An arginine juts from the start of a helix on the target, a bacterial toxin of the RelE/ParE family from a type II toxin-antitoxin system. Beside it lie an exposed strand edge and a helical surface rich in lysines. The starting design, a 92-residue minibinder, pairs its fourth strand with that edge and lays its second helix alongside. Every structure and binding outcome described here comes from prediction rather than measurement.

Target sequence: MSYTVTFTRHAAKALKALEKTTQKRILDALKTLAKEPRAPQHDVKKLKGGAGEYRLRVGDYRVIYTLTDSKLEVTVVDVAHRRDAYS

Starting binder sequence: MLKLRLIRRVKSSDDIDEVLEEIREIMEEYGISEEMIERTLFFLREMIEEALEEGIEIEVYAEEMDGGDLLFWVEAVENPDDFIYYVLAFKQ

Predicted structure:
């Protein structure tokens, strides 16, 4: 059963600002992630800092998200180019 | 395949049930599971209510993605950068 993917207002604005093909690549990657969001994969790392944030790599972009299992929700909190993202 | 559709403008709480029923009908047409439909409607209702509490008139859109998945979003009519929210509903 797939999780629902939602975006914070900040992340949604960041996604909207990207070229359409990049938006599609990120959305497709999130679809794959949402099928088994806690399964190990090379493109995902858990971030330090105790906020429960994870980073998904999509090409030159980093997608920062959190998981709320009780809601079956992946919440995207940031989308940034790798030079602009702090990792 | 990218197919964009404006569902409706929402100015007041009186509009909420109508827009959500339209969204439900779309998801049913695309074969989205009842569990995914209920979660999608829950998240969309929360975001629409947040916009209305802030006094923001919004529009709700739907876009068909590859494989029959649906992207819904809510954005402010006057300045989309002031309020925007996405929900992905996956076909099972």
């Amino acid at each position: 059963m797939s999780y629902t993917v939602t975006f914070t207002r900040h992340a949604a604005k960041a996604l909207k600002a990207l070229e359409k093909t990049t938006q599609k690549r990120i959305l497709d990657a999130l679809k794959t992630l949402a099928k088994e969001p806690r399964a190990p994969q090379h493109d995902v790392k858990k971030l330090k800092g105790g906020a429960g944030e994870y980073r998904l790599r999509v090409g030159d972009y980093r997608v920062i998200y959190t998981l709320t299992d009780s809601k079956l929700e992946v919440t995207v909190v940031d989308v940034a180019h790798r030079r602009d993202a702090y990792s | 395949m990218l197919k964009l559709r404006l569902i409706r403008r929402v100015k007041s709480s009186d509009d909420i049930d109508e827009v959500l029923e339209e969204i439900r009908e779309i998801m049913e047409e695309y074969g989205i599971s009842e569990e995914m439909i209920e979660r999608t409607l829950f998240f969309l209702r929360e975001m629409i209510e947040e916009a209305l509490e802030e006094g923001i008139e919004i529009e709700v859109y739907a876009e068909e993605m590859d494989g029959g998945d649906l992207l819904f979003w809510v954005e402010a009519v006057e300045n989309p950068d002031d309020f925007i929210y996405y929900v992905l509903a996956f076909k099972q």

## Candidate 1

V19A yields a binder that, compared to the starting design, is predicted to grip the target about as firmly. Position 19 lies in the binder's first helix, where neither valine nor alanine makes lasting contact with the target. The starting design remains the current lead.

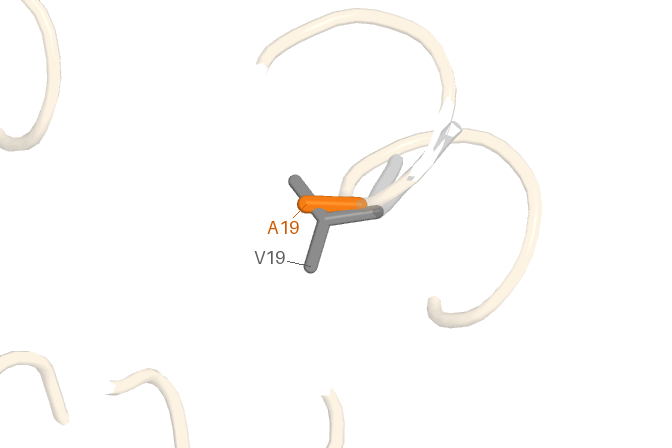
V19A has no target residue near enough to draw; close-ups show old side chains in gray, new ones in orange and target residues in blue. Only one of the repeated predictions is pictured each time, with dashes for its possible hydrogen bonds; the discussion ignores those that don't recur across predictions.

## Candidate 2

Consider F43L. Relative to the current lead, predicted affinity is essentially unchanged. From the second helix, phenylalanine covers the target's T4, T6, K71 and E73, whereas leucine reaches only T4 and E73. A new backbone hydrogen bond from binder Y86 to target T6 may offset the loss. The change is not kept.

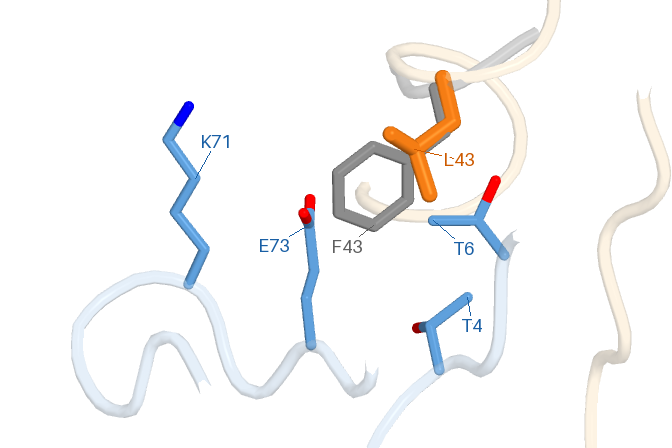
F43L with target residues T4, T6, K71 and E73.

## Candidate 3

With R39L/M65D, modelled binding gets worse. In the second helix, binder R39 hydrogen-bonds to target T4 and the backbone of S2; leucine retains only the contact with target L72. On the second strand, aspartate trades methionine's contact with target L27 for a salt bridge to K31. Either loss could be responsible, and both changes are dropped.

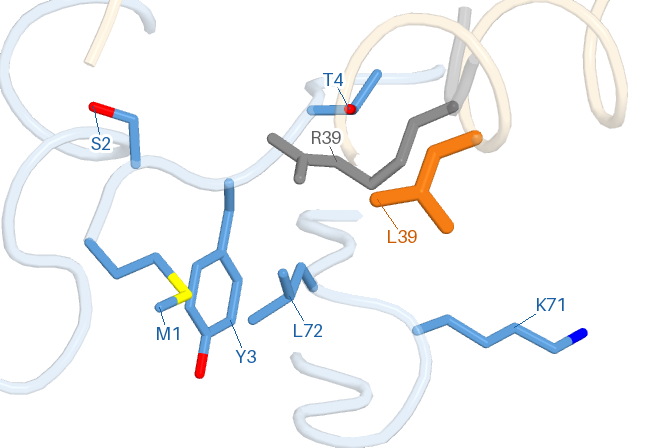
R39L with target residues M1 to T4, K71 and L72.

## Candidate 4

L88Y yields a binder that is predicted to grip the target far more firmly than the current lead. Both residues pair their fourth-strand backbone with target V5 and touch L27, though tyrosine gives up the packing against V5. Elsewhere, binder Q92 gains a backbone hydrogen bond to target S2, and binder M65 leaves L27. The ring may fill the space beside the target's helix better, but the contacts do not explain so large a gain. This candidate becomes the current lead.

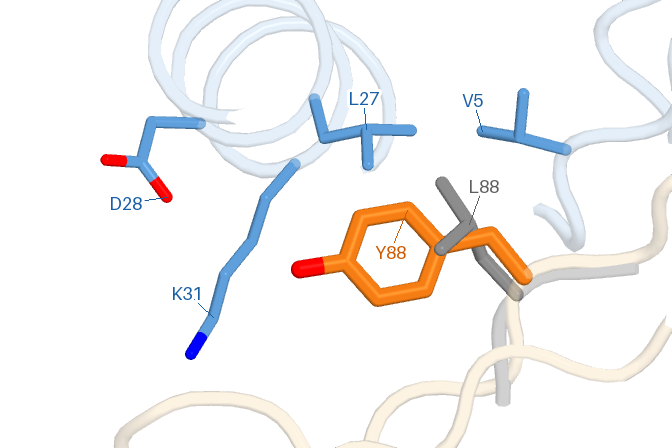
L88Y with target residues V5, L27, D28 and K31.

## Candidate 5

Consider E54K/D69K/F83M. Computed affinity falls far below that of the current lead. Target R9 loses its salt bridges to binder E50 and E54, its contact with F83 and its backbone hydrogen bond with D82. On the third strand, binder position 69 switches its salt bridge from target K31 to D28. Stripping R9 of partners is a likely cause, though no change is isolated, and none is kept.

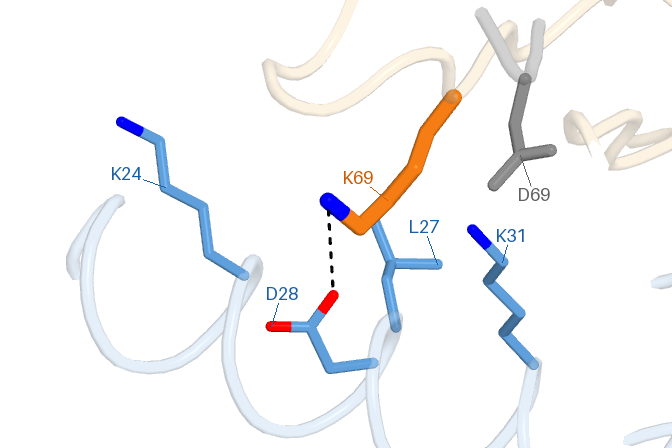
D69K with target residues K24, L27, D28 and K31.

## Candidate 6

When it comes to E35V/F83E, predicted binding gets much worse. Binder E35, in the second helix, has only a glancing contact with target L72 to lose. On the fourth strand, glutamate might seem a natural partner for target R9, yet it hardly reaches the arginine that phenylalanine rests against, and the salt bridges from binder E50 and E54 vanish. Crowding acids together may disturb this site. The lead stands.

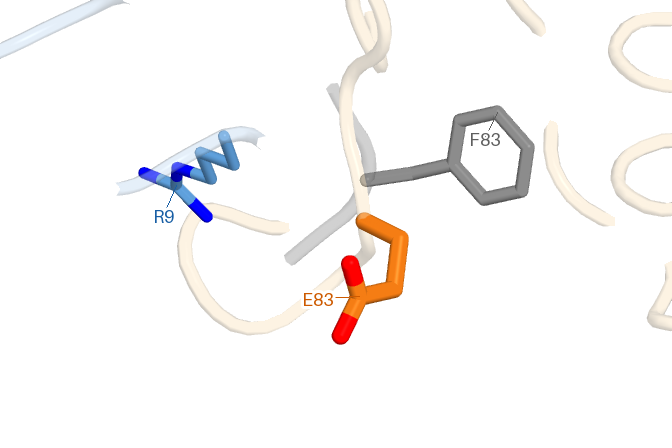
F83E beside target R9, with the old binder laid onto the new pose.

## Candidate 7

F43W/I84M/Q92H yields a binder expected to hold the target far less firmly than the current lead. Tryptophan touches the same target residues as phenylalanine. Methionine, on the fourth strand, keeps target A12 and K16 but loses K13, while the binder's last residue moves its backbone hydrogen bond from target S2 to K35. These modest shifts do not single out a cause, and the changes are discarded.

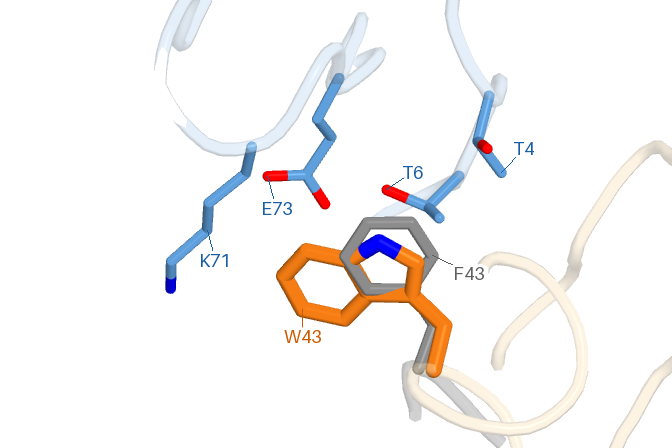
F43W with target residues T4, T6, K71 and E73.

## Candidate 8

Consider M47Y/F83Y/Y85G. Relative to the current lead, modelled affinity is lowered. Binder position 83 turns from target R9 toward A12, K13 and K16, and glycine removes the ring that lies against target T8 and R9. In the second helix, binder Y47 only grazes target T6, where methionine sits snugly. Both salt bridges to R9 disappear again, and new ones elsewhere apparently fail to compensate. The lead is unchanged.

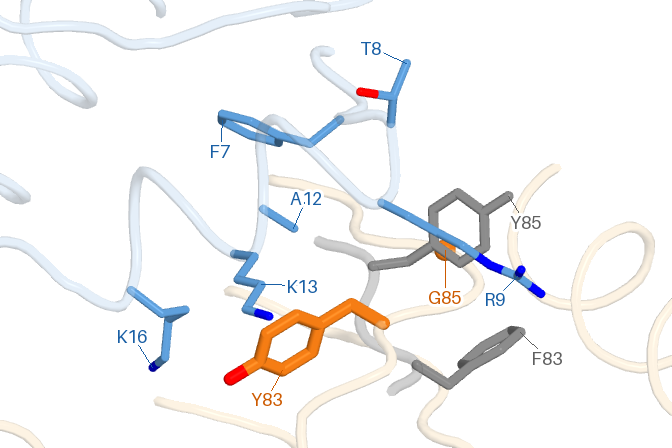
F83Y/Y85G with target residues F7, T8, R9, A12, K13 and K16.

## Candidate 9

With R39N/F90I, predicted binding gets better. Asparagine keeps arginine's hydrogen bond to target T4 and bonds to the backbone of K71 and L72 instead of S2. Isoleucine, in the binder's tail, keeps target K31 and exchanges V5 and A34 for S2, while binder Y88 gains contact with V5 and K31. A short amide plausibly suits the exposed backbone, but the credit cannot be divided. Both changes enter the current lead.

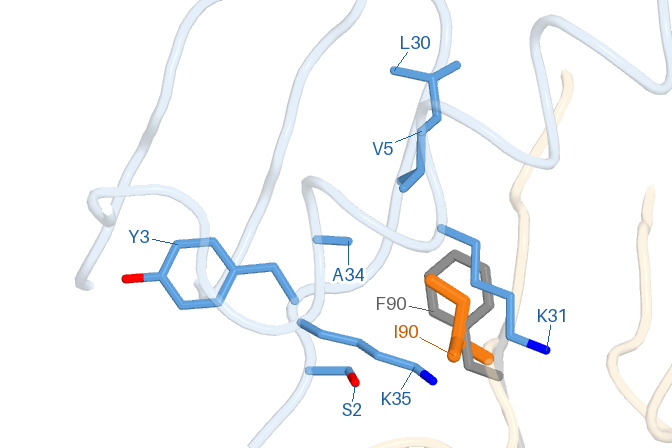
F90I with nearby target residues, including S2, V5, K31 and A34.

## Candidate 10

D66W/Y88I yields a binder predicted to grip much less firmly than the current lead. Tryptophan, in a loop, turns a marginal contact with target K31 into a backbone hydrogen bond. Isoleucine preserves the strand pairing with target V5 but loses tyrosine's reach to L27 and K31. Its branched shape or the bulky loop residue could be at fault, and neither is retained.

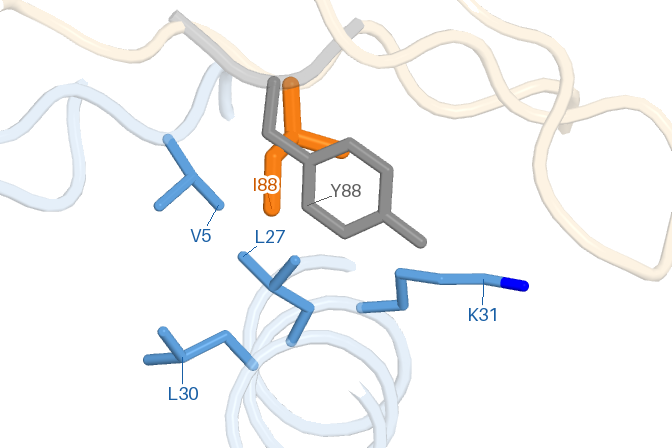
Y88I with target residues V5, L27, L30 and K31.

## Candidate 11

Consider F43Y/E54L. Computed affinity drops sharply relative to the current lead. Tyrosine retains only target T6 from the patch that phenylalanine covers, suggesting that its hydroxyl is hard to accommodate. Farther along the same helix, leucine cannot replace glutamate's salt bridge to target R9. Either loss could matter, and the pair is set aside.

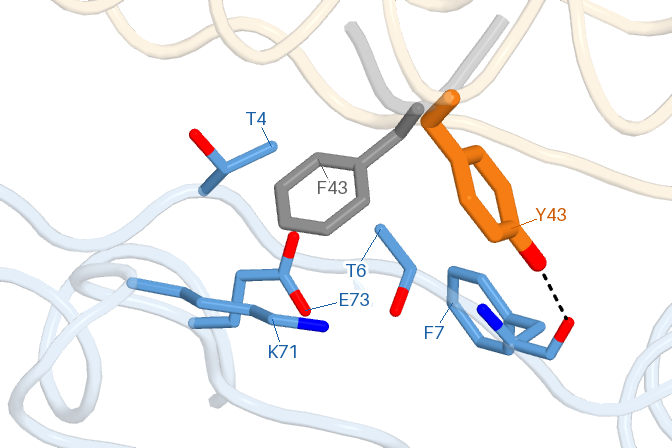
F43Y with target residues T4, T6, F7, K71 and E73.

## Candidate 12

When it comes to E63N/Y86H/Y88L, modelled binding stays about where it was. Asparagine loses the second strand's salt bridge to target K20. On the fourth strand, histidine gives up target L15 and leucine gives up L27 and K31, but both preserve the backbone pairing. New contacts from binder D66 to target K24 and binder W73 to target K16 may compensate. Tyrosine's advantage at position 88 thus seems to depend on its surroundings. The current lead stays.

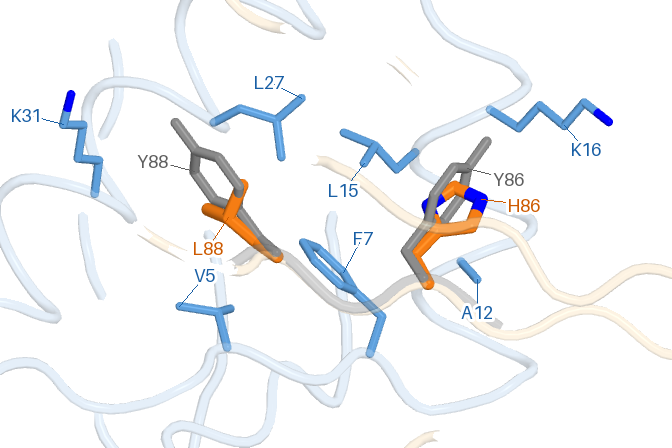
Y86H/Y88L with target residues including V5, F7, L15, L27 and K31.

## Candidate 13

R8A yields a binder expected to grip far less firmly than the current lead. Neither residue at this first-strand position makes lasting contact with the target, and the only contact lost is between binder D81 and target K13. That hardly explains the result; the arginine may instead support the binder's own fold. It stays in place.

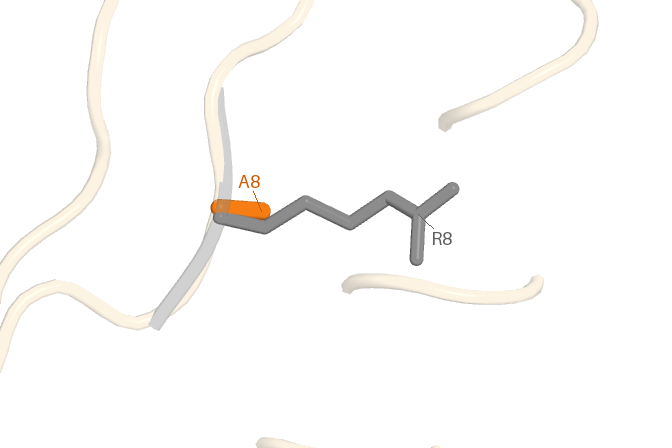
R8A, with no target residue close enough to draw.

## Candidate 14

Consider N39E/T40Y/D69Q. Predicted affinity is greatly lowered, and the binder no longer has a reliable placement on the target. In the current lead, binder N39 hydrogen-bonds to target T4, K71 and L72, binder T40 brushes T4, and binder D69 forms a salt bridge with target K31. Added charge and bulk on the second helix may prevent it from seating, but the new contacts are unknown. No change is kept.

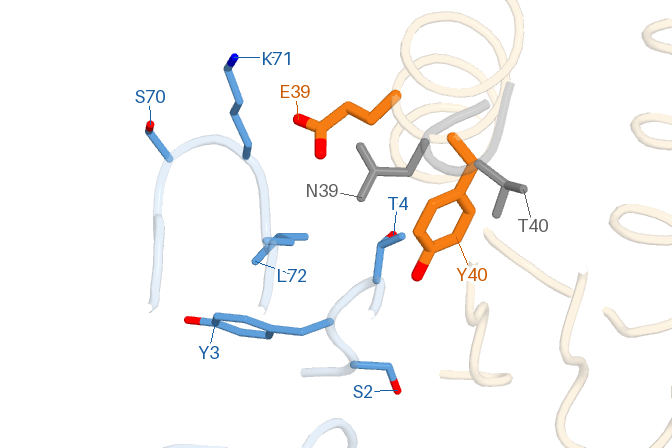
N39E/T40Y with target residues S2 to T4 and S70 to L72.

## Candidate 15

With K3L/F42Y/Y61W, computed binding gets better. Binder Y42, in the second helix, just reaches target K71, with which phenylalanine has no stable contact. Positions 3, near the binder's amino terminus, and 61, on its second strand, lack lasting target contacts before and after. The interface offers little explanation, so the benefit may arise within the binder. All three changes join the current lead.

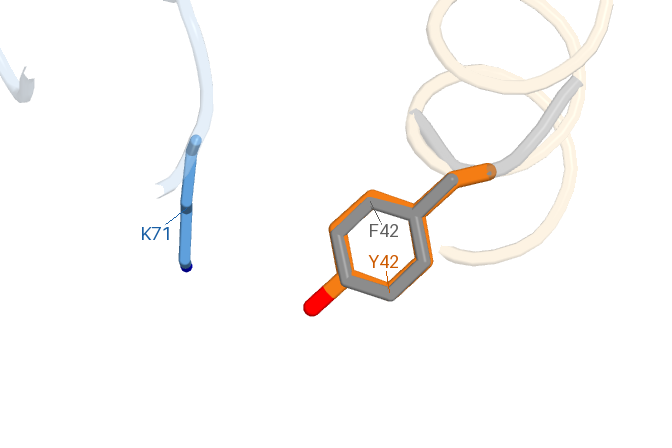
F42Y beside target K71.

## Candidate 16

F43I yields a binder predicted to grip far less firmly than the current lead. Isoleucine touches target T4 and T6 but loses K71 and E73. Binder N39 also loses its hydrogen bonds to target T4 and L72, and binder M47 leaves T6. Since leucine is tolerated here in the starting design, size alone seems an unlikely cause; branching next to the backbone may unsettle the helix. Phenylalanine stays.

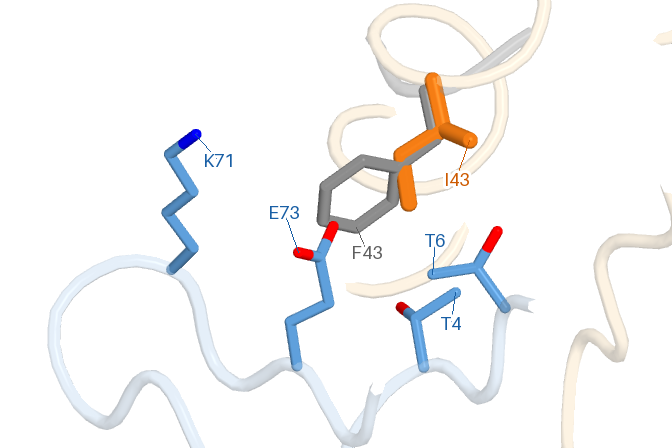
F43I with target residues T4, T6, K71 and E73.

## The resulting design

The best design overall is candidate 15, which carries K3L/R39N/F42Y/Y61W/L88Y/F90I. It is predicted to bind far better than the starting design, with a confidently modelled interface.

Final binder sequence: MLLLRLIRRVKSSDDIDEVLEEIREIMEEYGISEEMIENTLYFLREMIEEALEEGIEIEVWAEEMDGGDLLFWVEAVENPDDFIYYVYAIKQ

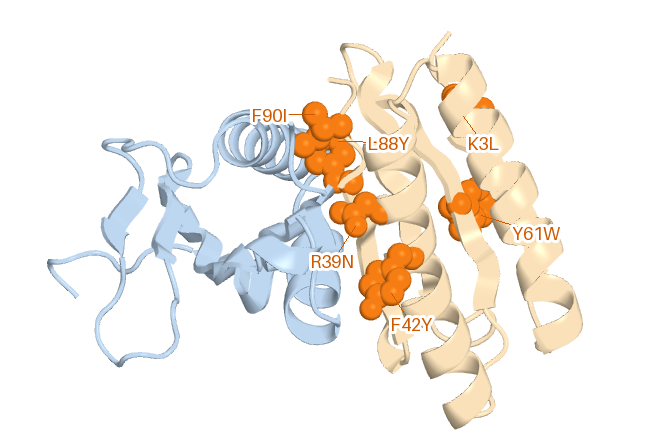
The final complex, with the target in pale blue, the binder in pale orange and side chains that differ from the start as orange spheres.

The predictions favor a binder whose positions 86 and 88 pair their backbone with target F7 and V5. Tyrosine at 88 gives the clearest single gain, although leucine serves in one combination. On the binder's second helix, they favor phenylalanine at 43, spanning target T4, T6, K71 and E73, and a hydrogen-bond donor such as asparagine at 39. Around target R9, they favor binder glutamates at 50 and 54, with phenylalanine at 83 and tyrosine at 85 lying against the arginine.

The changes to avoid are isoleucine at binder position 43, alanine in place of binder R8, and combinations that add charge and bulk at 39 and 40. The salt bridges to target R9 also appear worth protecting, since every candidate seen to break one is predicted to bind less well.